Mutating an antibody Fv against a bacterial DUF952 domain-containing protein

Our target, a DUF952 domain-containing protein, has this sequence: MIAQGRILHVTTPEAWRRDAETPFYEAESLASEGFIHNCRPGQLRGVLGRHFAGHRALVLLVVDASRLTSEVREEESHGETFPHVYGPIDRAAVVSVLPIETDSTGRFTLPEGIE

Here is the starting Fv, numbered sequentially along each chain: VH: DVQLQESGPSLVKPSQTLSLTCSVTGDSLKVELVSWIRKFPGNRLEYMGFVDSSGNAEYNPSLKSRISITRDTSKNQYYLDLNSVTTEDTATYYCANAALDYWGQGTLVTVSA VL: DIVLTQSPATLSVTPGNSVSLSCRASQSVLLLLHWYQQKSHESPRLLIKYASYPESGIPSRFSGSGSGTDFTLSINSVETEDFGMYFCQQALKLLSTFGGGTKLEIK

Here is the predicted structure of the unmutated complex.
């Protein structure tokens, strides 16, 4: 267990629904890069701004890292260290699935207590 | 749509270095980590190693002293070098993505005096 | 290293009959085991993910079962197009390993 508490994964509603009957969630990056991108709460705004500009609706997965089968590696990107999940994410490790949407200015409105 | 294609020599002499190229065309964002796999004449598959999008590589321990996997980000090309080959390295060599669901067609390399 | 042992090495079967192929892991890989088919002169084709979940487009006669260390690929009513090699692959670690393979051939 490399960190106590929760890590966050940003995805689309379509990606979350894909293969929902399997015990594992796969992001497209697992197939293309070999890991699934995650962040910590304080990093979320940066991730949304860098990688999800133009999206109006997304899904935030709140992941209990202690329940993951796959290895979590702390890796540097953009001057910060991010938790990368090297394998699929156990659906049983996802403790909350939170829709997020942009307001009229294009900024995401985040659920209370997430940041 | 994405395609992977292996290229390189079909015949290599013992003690030489086997060098192969994997070219990724089409939607290259679907392939940012490349794996190399080989199939021996007895139909056994061996996962050789990978190189990721940052250029970091990991190798099968049985090959670790002889293998190098690299990439050229500007060309969407990935390279396999296997040093000091013997006839036991005769195989069909494949490149594939991280999930092993996109594969090249494979290229047969024979190591023979 | 995680070693995958497949048995039998060769299965001779008359089309229409059913077969089971075994894969045993040297340590638990949980559900992170996949099955591949490779026909002559083709690249490997992913059949089953996570021990028991067929890929899209895979005929329903293929099914997988098991968890931990013991896994089975079943082919119900083998067809002539099914002859070839079958491999298991552990996906627990990114640096993966394959089983030795089972050759399915016509009896």

All structures and binding effects are computed rather than measured, and they may be mistaken.

We begin with H:L33F and L:Y53T, where H: and L: mark the heavy and light chains and target residues have no prefix. H:L33 makes a backbone hydrogen bond to S32 and touches E33, while L:Y53 lies across E21, T22 and P23. The pair ranks far worse than the parent sequence, our best design so far. No reliable binding pose emerges, and either mutation could be responsible.

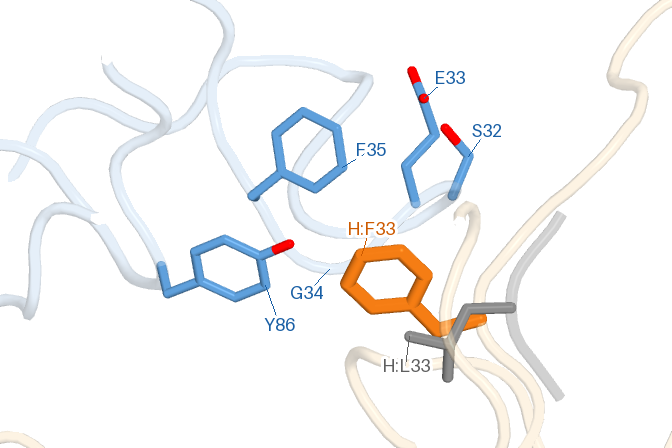
H:L33F overlaid on the earlier pose near S32, E33 and G34, with the old side chain gray, the new one orange and target residues blue. The close-ups each come from a single predicted structure, whose polar contacts are dashed; the text goes by what most predictions agree on, which may be fewer bonds.

Next come H:K30Y and H:E58Q. The CDR-H1 lysine grazes E28, A31 and S32, and the CDR-H2 glutamate forms a salt bridge with R73. Predicted affinity decreases sharply. The complex cannot be placed with confidence, perhaps because both mutations remove a charge that complements the target nearby.

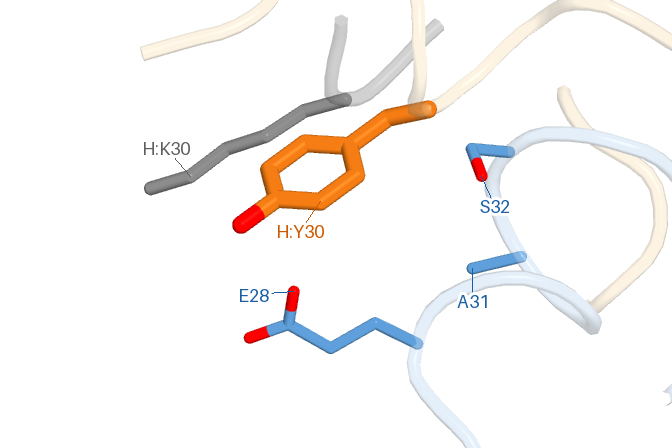
H:K30Y beside E28, A31 and S32.

Step three combines H:E32Q with H:D101Y. H:E32 bonds to S32 backbone to backbone but sits against the like-charged E33; H:D101, in CDR-H3, has no lasting contact. This time the modelled interface improves. Glutamine keeps the backbone bond without the repulsion, and tyrosine hydrogen-bonds to E26 and touches A31. Shedding negative charge near an acidic surface plausibly helps, though we cannot divide the credit. We keep both.

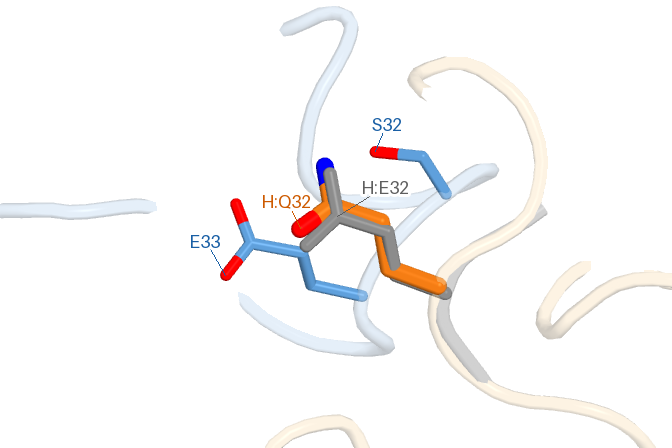
H:E32Q beside S32 and E33.

Now consider L:L31V with L:Y53H. The leucine brushes P23 and F24, and the tyrosine covers E21 through P23. The predicted effect is roughly neutral. However, the Fv binds in a different pose, with valine skimming P13 and E14 and histidine off the target, so this says little about the original site. The parent sequence stays.

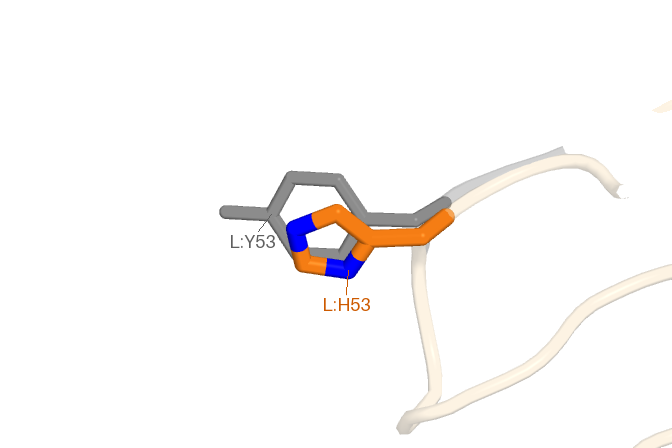
L:Y53H with the earlier binder overlaid on the new pose, and no target residue near enough to draw.

H:V31P and H:E58T replace a valine lightly touching S32 and the glutamate paired with R73. The variant badly underperforms in silico, and its pose is uncertain. Proline may distort CDR-H1, and threonine cannot form the salt bridge. Both variants lacking H:E58 have fared poorly, but each carries another mutation.

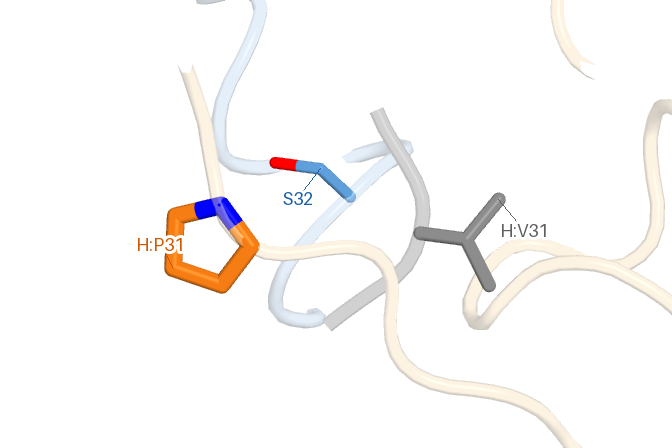
H:V31P overlaid on the earlier pose near S32.

Step six is H:A99L alone, at a CDR-H3 alanine resting against A31. Predicted affinity increases. Leucine reaches L30 as well as A31, probably burying more nonpolar surface. Around it, H:A98 gains contact with A31, H:Y101 shifts its packing from A31 to E26, and L:L94 leaves Y86. The leucine joins the parent sequence.

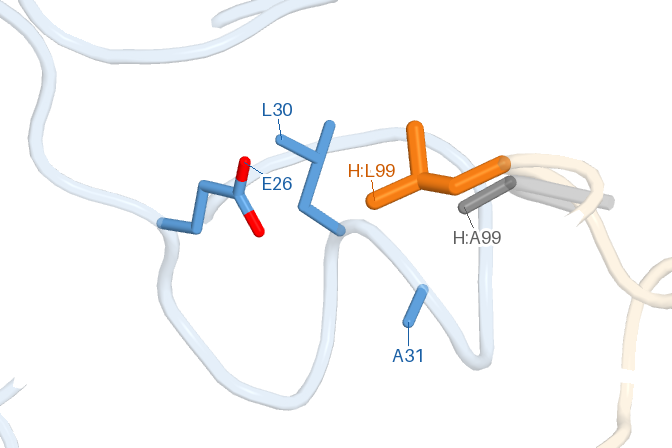
H:A99L among E26, L30 and A31.

Then we have H:L33R and H:S53K. The leucine holds its backbone bond to S32 and touches E33, which the CDR-H2 serine only grazes. The design ranks better. Arginine preserves the bond and extends to G34, while lysine forms a salt bridge with E33. The H:E58 bridge to R73 and the L:L94 contact with Y86 also return. Positive charge likely suits this acidic patch, and both mutations carry forward.

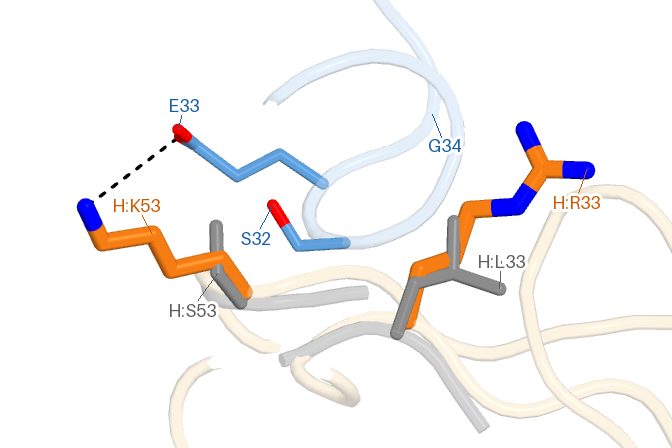
H:L33R and H:S53K facing S32, E33 and G34.

L:L32D changes a CDR-L1 leucine nestled against F24, T69 and P88. The predicted effect is strongly negative, with no dependable pose. The likely cost is burying a charge, stripped of its water, against a largely nonpolar patch.

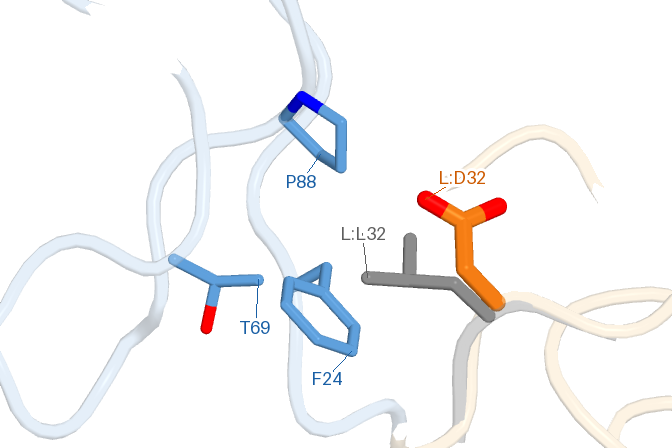
L:L32D overlaid on the earlier pose near F24, T69 and P88.

Step nine pairs L:L31V with L:L32F, replacing the leucine on P23 and its neighbor on F24, T69 and P88. The modelled interface deteriorates greatly. Valine moves to F24 and phenylalanine keeps the same partners, while L:Y53 loses E21 and H:Y101 loosens against E26. The ring may be too bulky, although the valine could contribute.

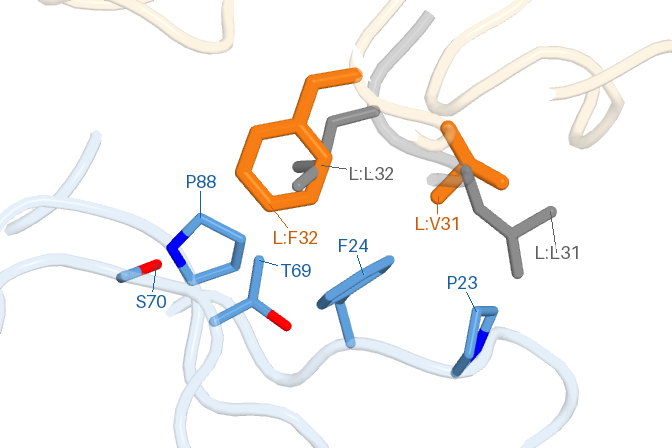
L:L31V and L:L32F near P23, F24, T69 and P88.

Also in CDR-L1, L:L30K replaces a leucine leaning on T69. It outperforms the parent sequence in silico and is retained. Lysine makes only glancing contact with T69, so the contacts don't explain the gain. Perhaps a charged residue is more comfortable at this edge of the interface.

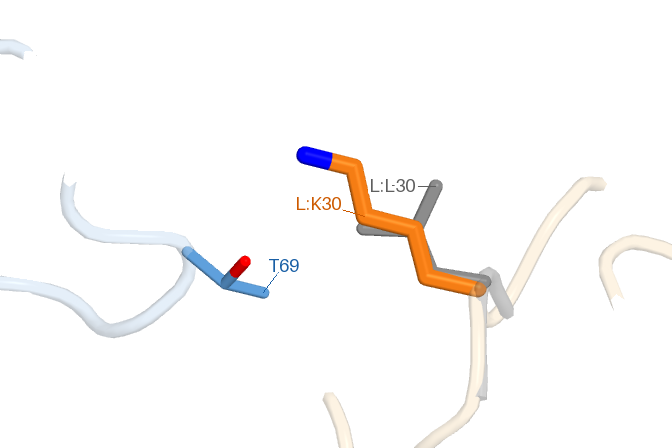
L:L30K beside T69.

We turn to H:V34R and H:Y101R. The valine has no persistent target contact, whereas the tyrosine lies against E26 and hydrogen-bonds to it. Predicted affinity decreases steeply. Neither arginine engages the target, and the salt bridge from L:K49 to E26 disappears. Losing these E26 contacts is a plausible cause, though H:R34 might also disturb the antibody itself.

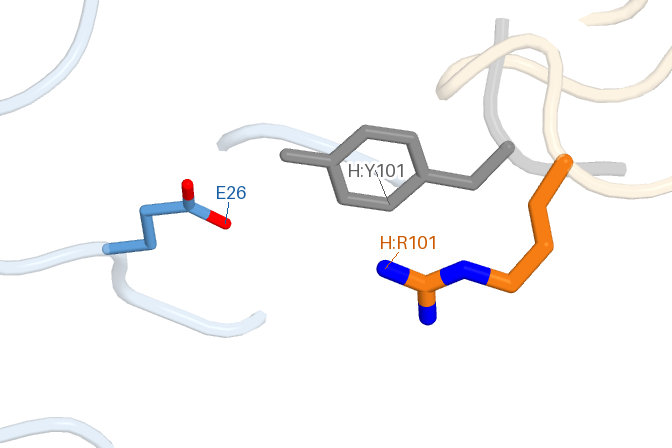
H:Y101R near E26.

Step twelve brings H:Q32R and L:K49H. The glutamine supplies a backbone bond to S32, and the framework lysine forms salt bridges with D19 and E26. This combination ranks worse. Arginine keeps the backbone bond, but histidine scarcely reaches E26, and H:Y101 loses its packing there. Since histidine is shorter and mostly uncharged, the missing bridges are the likelier explanation.

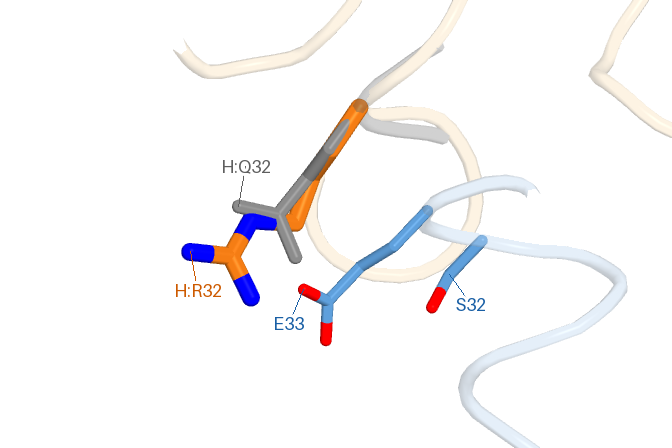
H:Q32R beside S32 and E33.

With L:Y53N, only the CDR-L2 tyrosine spanning E21, T22 and P23 changes. The predicted effect is negative. Asparagine retains just T22, L:K49 loses D19, and H:Y101 no longer rests against E26. In this pose, the broad ring seems to cover the target loop and steady the surrounding contacts.

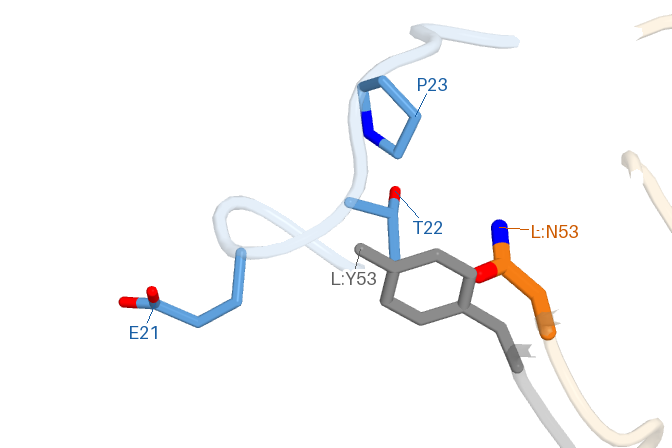
L:Y53N along E21, T22 and P23.

In CDR-L3, L:L92I alters a leucine at the fringe of T69. Predicted affinity is essentially unchanged. Isoleucine sits more firmly against T69, apparently to little benefit, and we leave it behind.

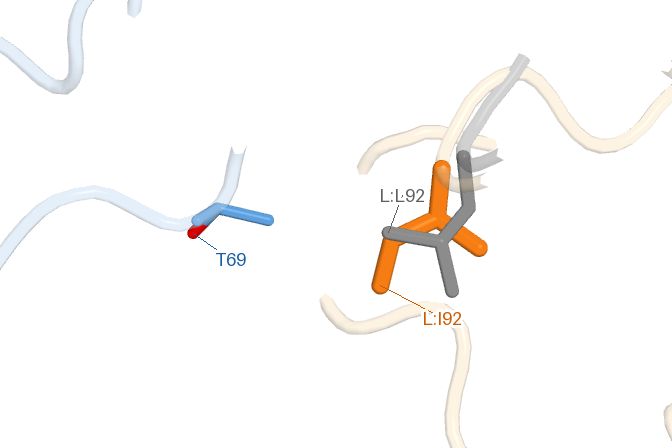
L:L92I beside T69.

L:L94I makes the same swap at the leucine touching Y86. The variant ranks about level with the parent sequence. Isoleucine keeps that contact, suggesting either nonpolar shape will serve. The leucine stays.

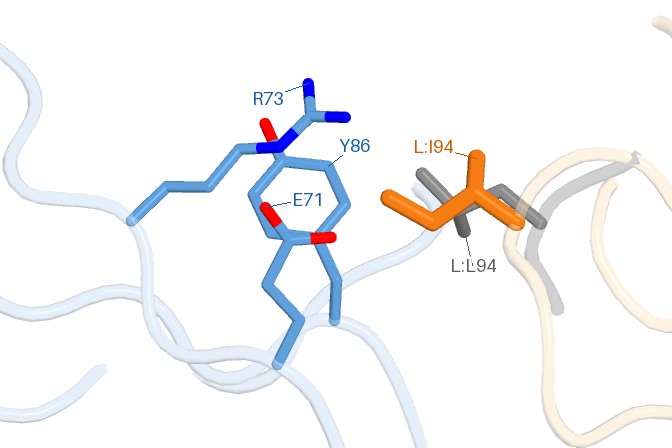
L:L94I near E71, R73 and Y86.

Step sixteen joins H:K53Y to L:A91S. The lysine is salt-bridged to E33, and the alanine has no regular target partner. The modelled interface holds about steady, so the parent sequence remains. Neither new residue engages the target, while H:Q32 settles against E33 and L:K30 against T69. The bridge may be dispensable, or these contacts may compensate.

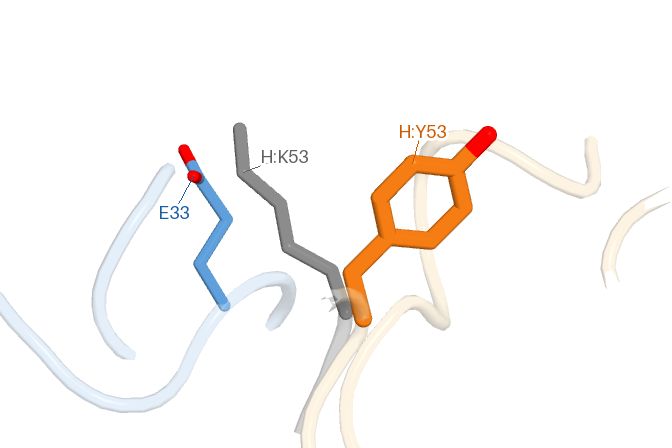
H:K53Y near E33.

Back in CDR-L2, we try L:Y50E and L:Y53S. L:Y50 contacts F24, E26 and P88 and hydrogen-bonds to E26; L:Y53 covers E21 through P23. The design underperforms in silico by a wide margin, with no convincing pose. Removing both rings while putting an acid next to E26 probably undermines both packing and charge complementarity.

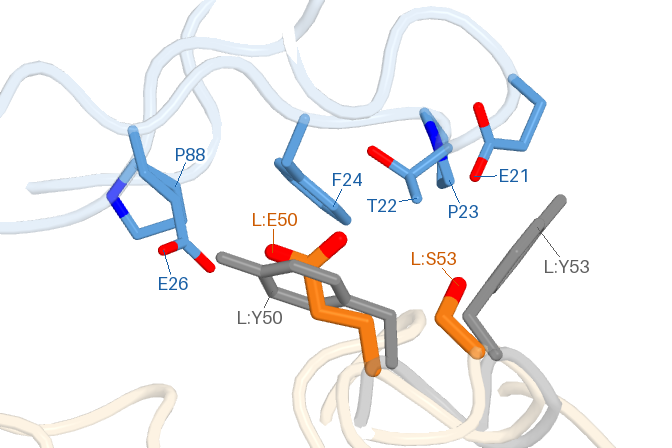
L:Y50E and L:Y53S overlaid on the earlier pose near E21 through F24, E26 and P88.

In CDR-H3, H:N97D and H:L99R replace an asparagine brushing A31 and the leucine against L30 and A31. Predicted affinity decreases. Aspartate still only brushes A31. Arginine keeps A31 and gains a salt bridge to E26, but gives up L30, and H:Y101 loses its packing against E26. The bridge apparently cannot offset the lost packing, the added acid, or both.

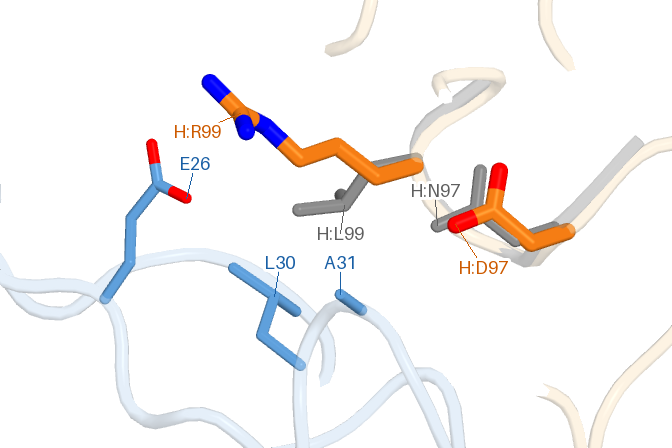
H:N97D and H:L99R near E26, L30 and A31.

The best design overall is therefore the one from step ten, carrying H:E32Q, H:L33R, H:S53K, H:A99L, H:D101Y and L:L30K. It ranks far better than the start and has a confidently predicted interface.

Its sequence is: VH: DVQLQESGPSLVKPSQTLSLTCSVTGDSLKVQRVSWIRKFPGNRLEYMGFVDKSGNAEYNPSLKSRISITRDTSKNQYYLDLNSVTTEDTATYYCANALLYYWGQGTLVTVSA VL: DIVLTQSPATLSVTPGNSVSLSCRASQSVKLLLHWYQQKSHESPRLLIKYASYPESGIPSRFSGSGSGTDFTLSINSVETEDFGMYFCQQALKLLSTFGGGTKLEIK

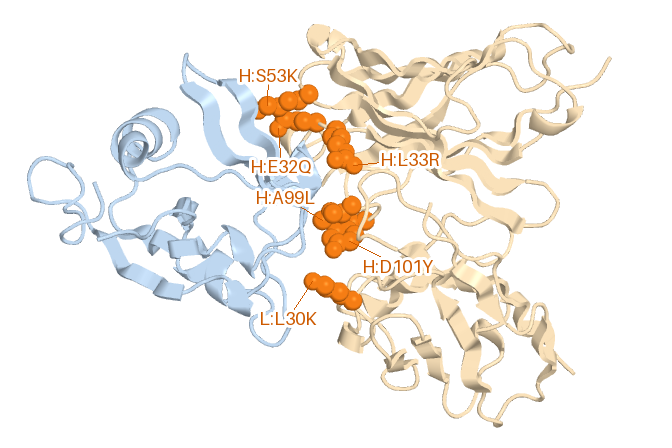
The whole final complex, with the target pale blue, the binder pale orange and mutated side chains as orange spheres.

So what does this target want? The predictions favor a heavy chain that bonds to the S32 backbone through positions 32 and 33 and approaches E33 with neutral or positive side chains, as H:Q32, H:R33 and H:K53 do, although that lysine appears replaceable. They favor leucine at H:99 against L30 and A31, and, less certainly, an acid at H:58 opposite R73. Around E26, the preferred arrangement is hydrogen bonding from H:Y101 and L:Y50, with L:K49 bridging to both E26 and D19.

On the light chain, the models prefer L:L32 against F24, T69 and P88, L:L31 beside P23, and the ring of L:Y53 over E21 through P23. Lysine beats leucine at L:30, while L:92 and L:94 accept leucine or isoleucine. The predictions argue against a buried acid at L:32, probably against extra bulk there, and against shrinking the CDR-L2 tyrosines. Finally, despite this target's many acidic residues, they do not favor adding arginine at the expense of a side chain that already fits.